The binder covered a largely nonpolar surface of an integrating conjugative element protein from Vibrio, made up of a short helix near the N terminus, neighboring strands and loops, and a helix near the C terminus. The binder was a nanobody, numbered here sequentially along its chain rather than by an antibody scheme. All structures and binding effects described were computed, and none was measured.

Target sequence: MSRWFVIIFLILSGGVKASPIPNAQLFASMLPVKTPSLTPGVAPKGKYTAQLTQPLFIVGADRTSHRWLERHQAYLKSINAMGMVVNVSTVRQLNRLMHYGLPLYPVRGDQWAEHFTLSHYPVLLENGEVKQ

Starting nanobody: EVQLVESGGGLVQAGGFLRLSCELRGSSSDEPVDAWFRQAPGKEREFVAGMAKRTNYAEFVKGRFTISRDNAKSTVYLQMSSLKPEDTAIYFCARVVITLTPSGFKPSTYWGRGTQVTVSS

A model of the two together, with the target as the first chain:
Amino acid sequence: MSRWFVIIFLILSGGVKASPIPNAQLFASMLPVKTPSLTPGVAPKGKYTAQLTQPLFIVGADRTSHRWLERHQAYLKSINAMGMVVNVSTVRQLNRLMHYGLPLYPVRGDQWAEHFTLSHYPVLLENGEVKQ
Amino acid sequence: EVQLVESGGGLVQAGGFLRLSCELRGSSSDEPVDAWFRQAPGKEREFVAGMAKRTNYAEFVKGRFTISRDNAKSTVYLQMSSLKPEDTAIYFCARVVITLTPSGFKPSTYWGRGTQVTVSS
């Protein structure tokens, strides 16, 4: 009894390339996104009671947001955080933010600012806490 | 729940014209992004045109295509002119909806099945 066994590797379709920046081009038609109630700055630590389906972060296109993303990029990926860009005007600004490799969406954030009593970004909403 | 149905593809000679249609069936949000993408065999799907607050076009379009929307018919169009053989691809419409809730925000992308465009030289 001799049988040839075939090792079948389930190869994730690694040959299918995603467009380099498909989301930024798609979202360019949404720009500018402005959120008057939110500005860059120091955000107090706080608590919230809503049960989020996943951690959420809020940023803008400013230098403070970029430095914050640089510092926390690996952590945000590790917790599967999803992000909002609440002040962004140009495709170039959006492209720079997209290079961190995080799920990031240009969204007007005034309703969220009111709901979570926020005035400033960057912030992370995780485990019932507002953190900077 | 949202269904997108493309039509209007076909075979056309270089320099020709086509108008693609994307009928949107089901509920939609107040501020969707409507878009056209295309995919040639063996290549990645690439952005062609998008529409929300304003229109945006890929660089290769160079003024040859126009995206538009007719809200009364729930239909998004791609008017294509000066077609080239390199425009040969399956064209897909897409709708992006971002829903905000107290428990988070939910981005959703809906895709049509695509319509074939073939431009002969």

## Round 1: position 96

Swapping valine 96 to isoleucine in CDR3 was predicted to be neutral. Both side chains rested against target Leu26, so the extra carbon found no new partner, although the binder moved on the target. The starting sequence remained the working design.

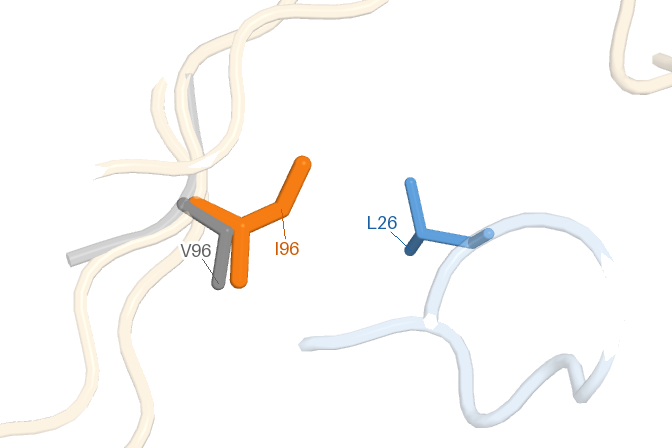
Valine 96 to isoleucine beside target Leu26, with the old binder overlaid on the new pose; close-ups show old side chains in gray, new ones in orange and target residues in blue. Only one of the repeated predictions is pictured each time, with dashes for its possible hydrogen bonds; the text goes by what most predictions agree on, which may be fewer bonds.

## Round 2: position 105

The CDR3 swap of phenylalanine 105 to leucine was predicted to bind better and was carried forward. The ring had touched target Leu56, Met82, Gly83, Met84 and Tyr105. Leucine gave up Leu56 and Gly83 but reached target Val107, while the binder repositioned and its Leu100 met target Met84. The smaller side chain may have let the loop settle more comfortably on these strands.

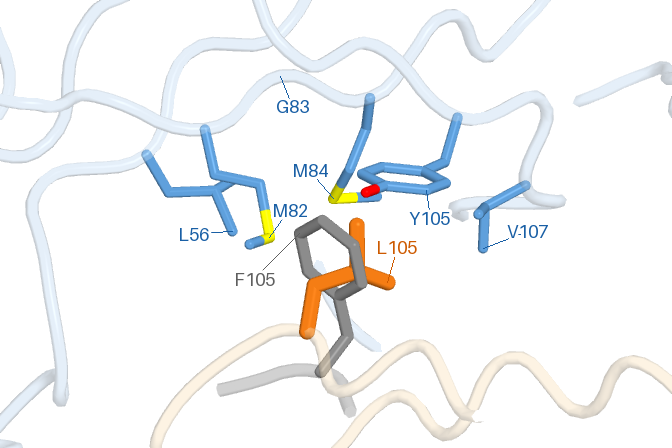
Phenylalanine 105 to leucine among target Met82, Met84, Tyr105 and Val107, with the old binder overlaid on the new pose.

## Round 3: positions 54, 56 and 107

Arginine 54 to asparagine and asparagine 56 to tyrosine in CDR2, together with proline 107 to valine in CDR3, were favored by the calculation and entered the working design. Asn54 preserved hydrogen bonds to the backbone of target Ser29 and Leu31. Tyr56 gave up a bond to the target Gln25 backbone but lay across Gln25, Ala28, Ser29 and Val91. Binder Val107 kept target Tyr105 and lost Met82.

As the pose adjusted, binder Ala52 gained a hydrogen bond to target Ser29, and binder Val96 reached target Phe27. The tyrosine's broad coverage was a plausible benefit, but the round isolated no single swap.

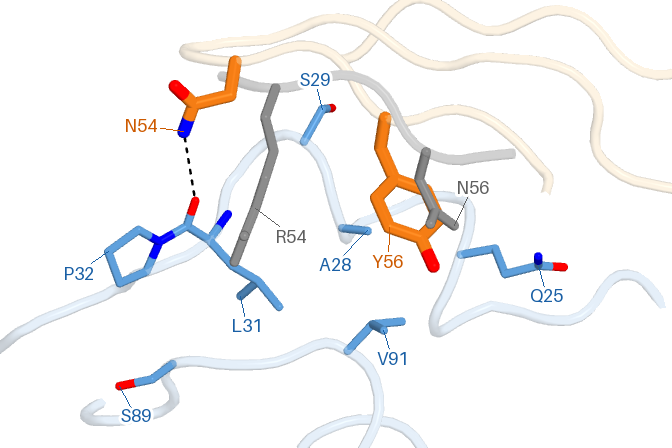
Arginine 54 to asparagine and asparagine 56 to tyrosine near target Gln25, Ala28, Ser29, Leu31 and Val91.

## Round 4: position 103

Serine 103 to glycine in CDR3 scored level with the working design and was not kept. The backbone hydrogen bond to target Thr53 survived, as it needs no side chain. Binder Thr101 lost its bond to target Trp112 and binder Lys53 picked up target Pro32, with no apparent net effect.

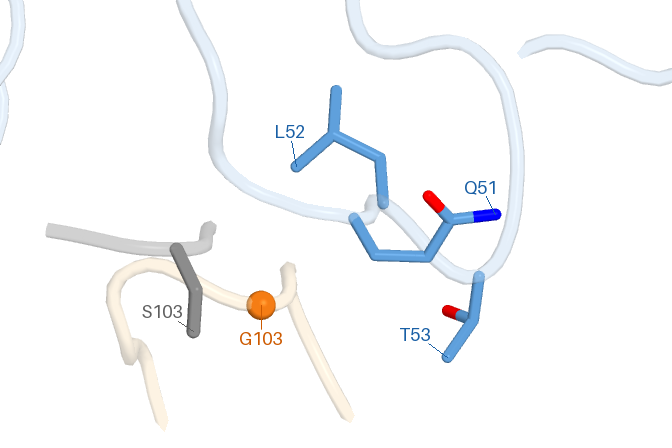
Serine 103 to glycine beside target Gln51, Leu52 and Thr53.

## Round 5: position 102

The calculation had no preference when CDR3 was changed from proline 102 to serine, so proline stayed. Either residue touched target His115, suggesting that this contact did not require a rigid ring.

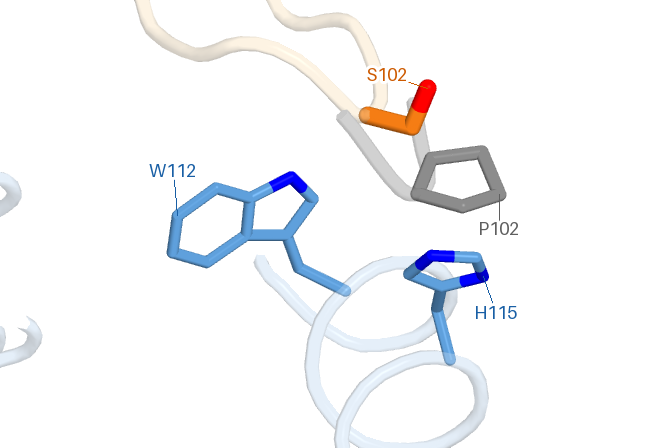
Proline 102 to serine near target Trp112 and His115.

## Round 6: positions 101, 102 and 105

Threonine 101 to serine, proline 102 to glutamate and leucine 105 to threonine, all in CDR3, were predicted to bind worse and were dropped. Ser101 lost the hydrogen bond to target Trp112, while Glu102 still met target His115. Thr105 retained only target Met82, and binder Leu100 lost target Met84 and Trp112. A short polar residue at 105 probably covered the nonpolar patch poorly, though the other swaps could have contributed.

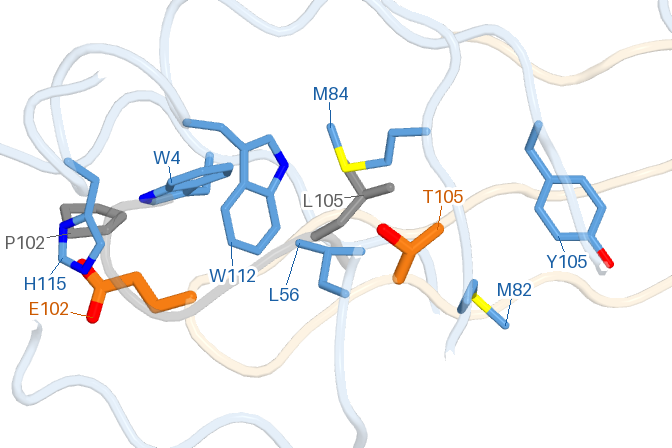
Leucine 105 to threonine and proline 102 to glutamate near target Met82, Met84, Tyr105, Trp112 and His115.

## Round 7: positions 53, 96 and 105

Combining lysine 53 to leucine in CDR2 with valine 96 to lysine and leucine 105 to methionine in CDR3 was strongly disfavored by the calculation, and none was kept. Leu53 lost the backbone pairing with target Ser29 and the contact with target Met30. Lys96 placed a charged side chain against target Leu26 and Phe27, and Met105 exchanged target Val107 for Met84. The disrupted pairing and the charge in a nonpolar setting were both plausible causes.

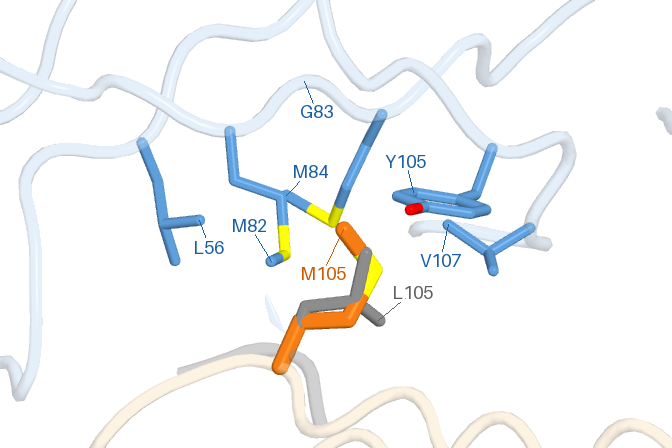
Leucine 105 to methionine among target Met82, Met84, Tyr105 and Val107.

## Round 8: position 56

With tyrosine 56 to lysine in CDR2, the binder scored below the working design, and tyrosine was retained. Lysine touched target Ala28 and Ser29 but not Gln25 or Val91. Binder Val33 and Phe47 also lost target Leu26, and binder Ile98 lost target Tyr105. A thin, flexible chain apparently could not replace the flat ring against the helix.

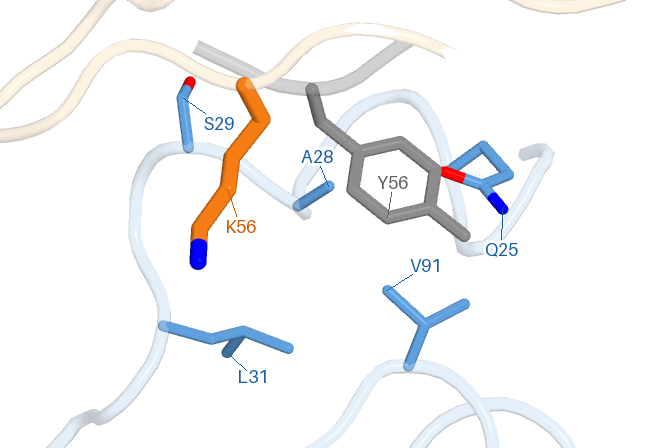
Tyrosine 56 to lysine near target Gln25, Ala28, Ser29 and Val91.

## Round 9: position 96

Valine 96 to asparagine was predicted to destabilize the complex and was discarded. Asparagine still met target Leu26 and Phe27, but these side chains offer an amide no good hydrogen-bond partner. Binder Lys53 also lost its backbone pairing with target Ser29. Given the neutral isoleucine result, the position appeared to prefer nonpolar residues.

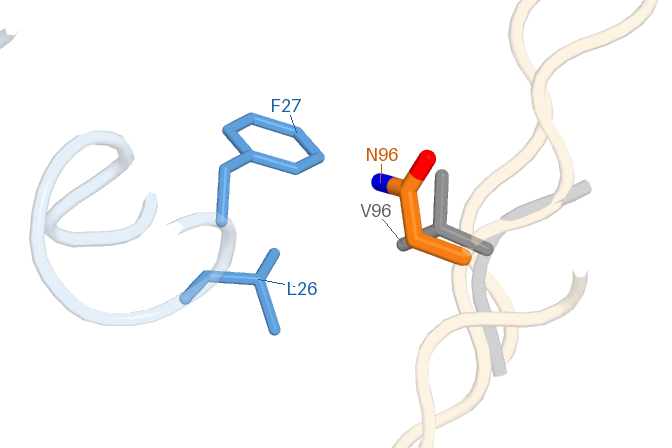
Valine 96 to asparagine against target Leu26 and Phe27.

## Round 10: positions 32, 102 and 103

Proline 32 to serine in CDR1, with proline 102 to leucine and serine 103 to arginine in CDR3, was predicted to be neutral, leaving the working design unchanged. Binder position 32 had no consistent target contact either way, and Leu102 stayed against target His115. Arg103 kept the backbone pairing with target Thr53 and added further contact there, while binder Ile98 lost target Tyr105.

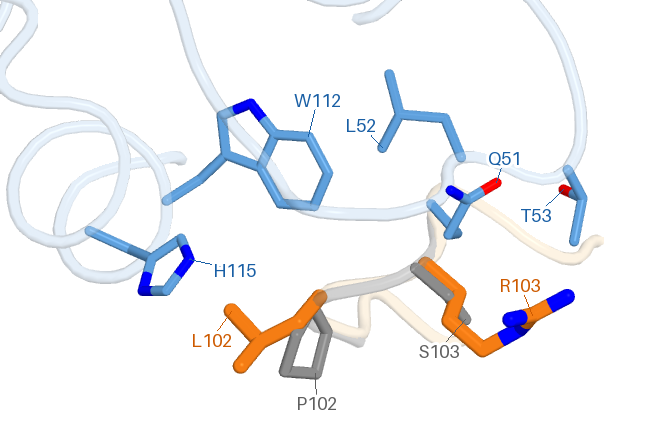
Proline 102 to leucine and serine 103 to arginine near target Thr53, Trp112 and His115.

## Round 11: positions 54, 56 and 98

Asparagine 54 to valine and tyrosine 56 to leucine in CDR2, plus isoleucine 98 to threonine in CDR3, were predicted to bind far worse and were rejected. Val54 could not form the side-chain bond to the target Leu31 backbone, and Leu56 missed target Gln25 and Val91. Thr98 lost target Phe27, Met30 and Tyr105, only grazing target Val107. The binder shifted, and its Phe47 left target Leu26. With losses in both loops, no swap could be singled out.

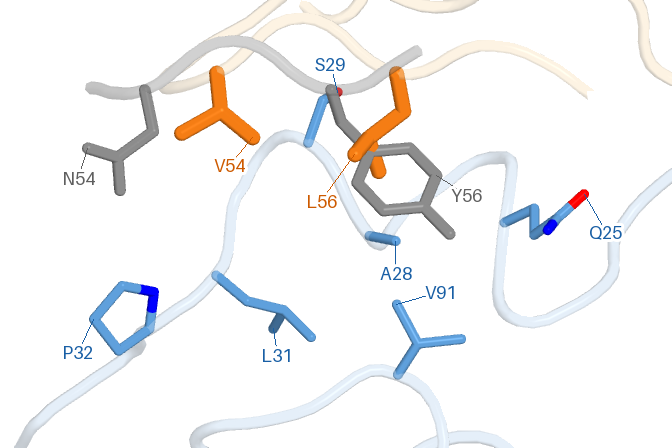
Tyrosine 56 to leucine and asparagine 54 to valine near target Gln25, Ser29, Leu31 and Val91.

## Round 12: position 103

Serine 103 to threonine scored about the same as the working design and was not adopted. As with glycine and arginine, the backbone bond to target Thr53 persisted, suggesting that the side chain mattered little.

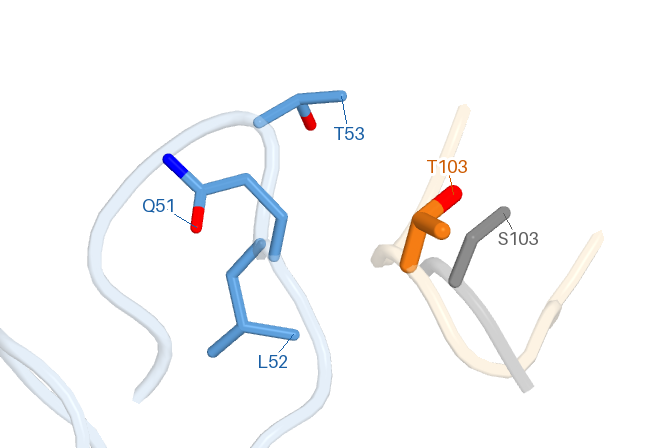
Serine 103 to threonine beside target Gln51, Leu52 and Thr53, with the old binder overlaid on the new pose.

## Round 13: position 52

The calculation disfavored alanine 52 to glycine in CDR2, so alanine remained. Glycine kept the hydrogen bond to target Ser29 but lost the close fit against Ser29 and Met30. The methyl group probably filled a small space there and may also have restrained the loop.

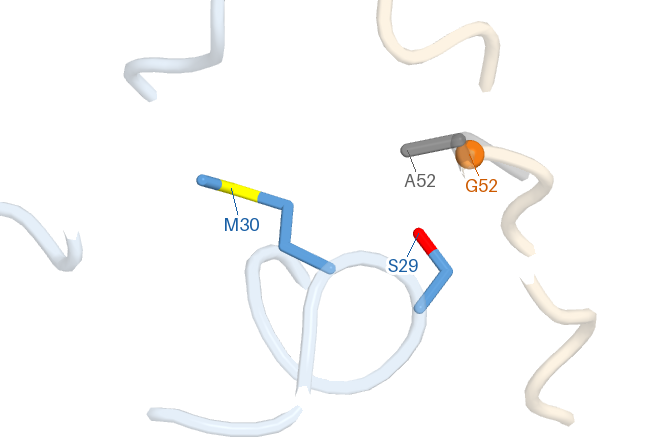
Alanine 52 to glycine against target Ser29 and Met30.

## Round 14: position 105

Leucine 105 to phenylalanine, which restored the starting residue, was predicted to be deleterious and was not kept. The ring regained target Leu56, Gly83 and Met84 but lost target Val107. Binder Ile98 moved from target Tyr105 to Val107, binder Leu100 lost target Met84, and binder Thr101 lost its bond to target Trp112. As in round 2, the ring's wider reach seemed to come at the expense of the loop's overall fit.

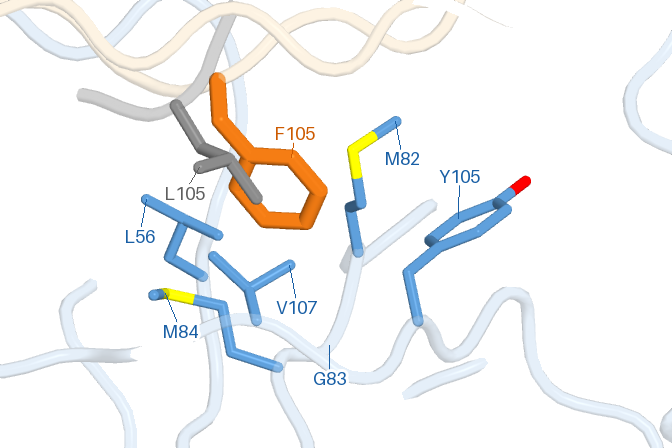
Leucine 105 to phenylalanine among target Leu56, Met82, Gly83, Met84, Tyr105 and Val107.

## Round 15: positions 54, 105 and 107

Asparagine 54 to lysine in CDR2, with leucine 105 to valine and valine 107 to aspartate in CDR3, scored far below the working design and was set aside. Lys54 lost the bond to the target Leu31 backbone, and Val105 exchanged target Val107 for Met84. Asp107 formed a hydrogen bond with target Tyr105 but brought a charge to a nonpolar region, which may have outweighed that gain. The individual effects could not be separated.

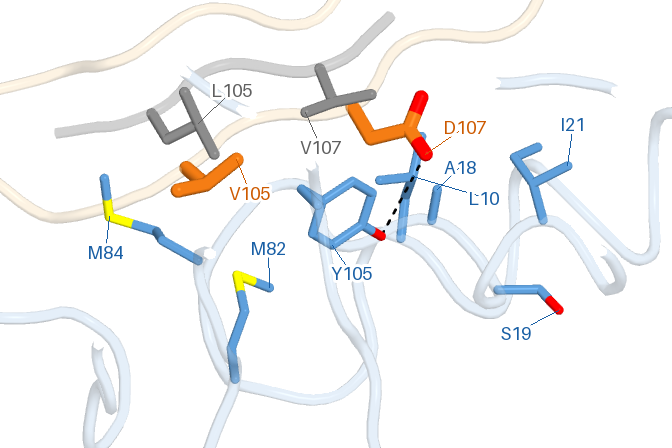
Leucine 105 to valine and valine 107 to aspartate near target Met82, Met84 and Tyr105, with the old binder overlaid on the new pose.

## Round 16: position 100

Leucine 100 to serine in CDR3 was predicted to be neutral, and leucine stayed. Serine lost target Met84 and Val107 but formed a hydrogen bond with target Trp112, while binder Thr101 lost its own. The new bond may have compensated, or the lost contacts may have contributed little.

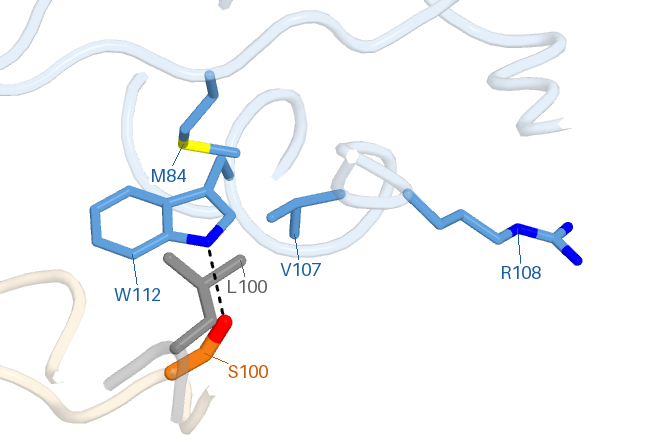
Leucine 100 to serine near target Met84, Val107, Arg108 and Trp112.

## Final design and target preferences

The best design was the working design from round 3, which carried arginine 54 to asparagine, asparagine 56 to tyrosine, phenylalanine 105 to leucine and proline 107 to valine. It was predicted to bind far better than the start, with a confidently modelled interface.

Final nanobody: EVQLVESGGGLVQAGGFLRLSCELRGSSSDEPVDAWFRQAPGKEREFVAGMAKNTYYAEFVKGRFTISRDNAKSTVYLQMSSLKPEDTAIYFCARVVITLTPSGLKVSTYWGRGTQVTVSS

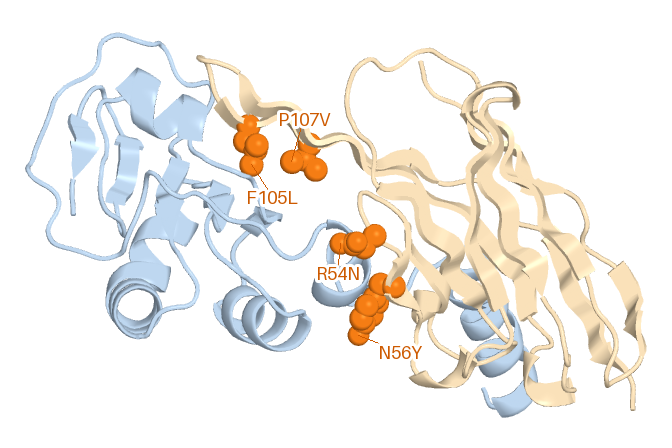
The final complex, with the target in pale blue, the binder in pale orange and side chains that differ from the start as orange spheres.

Along the target's N-terminal helix, the predictions favored a closely fitted CDR2: alanine rather than glycine at 52, backbone pairing with target Ser29 at 53 and 54, and tyrosine at 56. Asn54 also bonded to the target Leu31 backbone, though it was never tested alone. Target Leu26 and Phe27 suited a branched nonpolar residue at binder position 96, with binder Val33, Phe37, Phe47 and Ile98 completing the cover of the helix.

Over target Met82, Tyr105 and Val107, the predictions favored leucine at binder position 105 over the bulkier phenylalanine. Binder positions 102 and 103 tolerated varied side chains, and 100 accepted serine. The calculation argued against asparagine at 96 and lysine at 56 and, less certainly because the swaps came in groups, against polar or charged residues at 98, 105 and 107.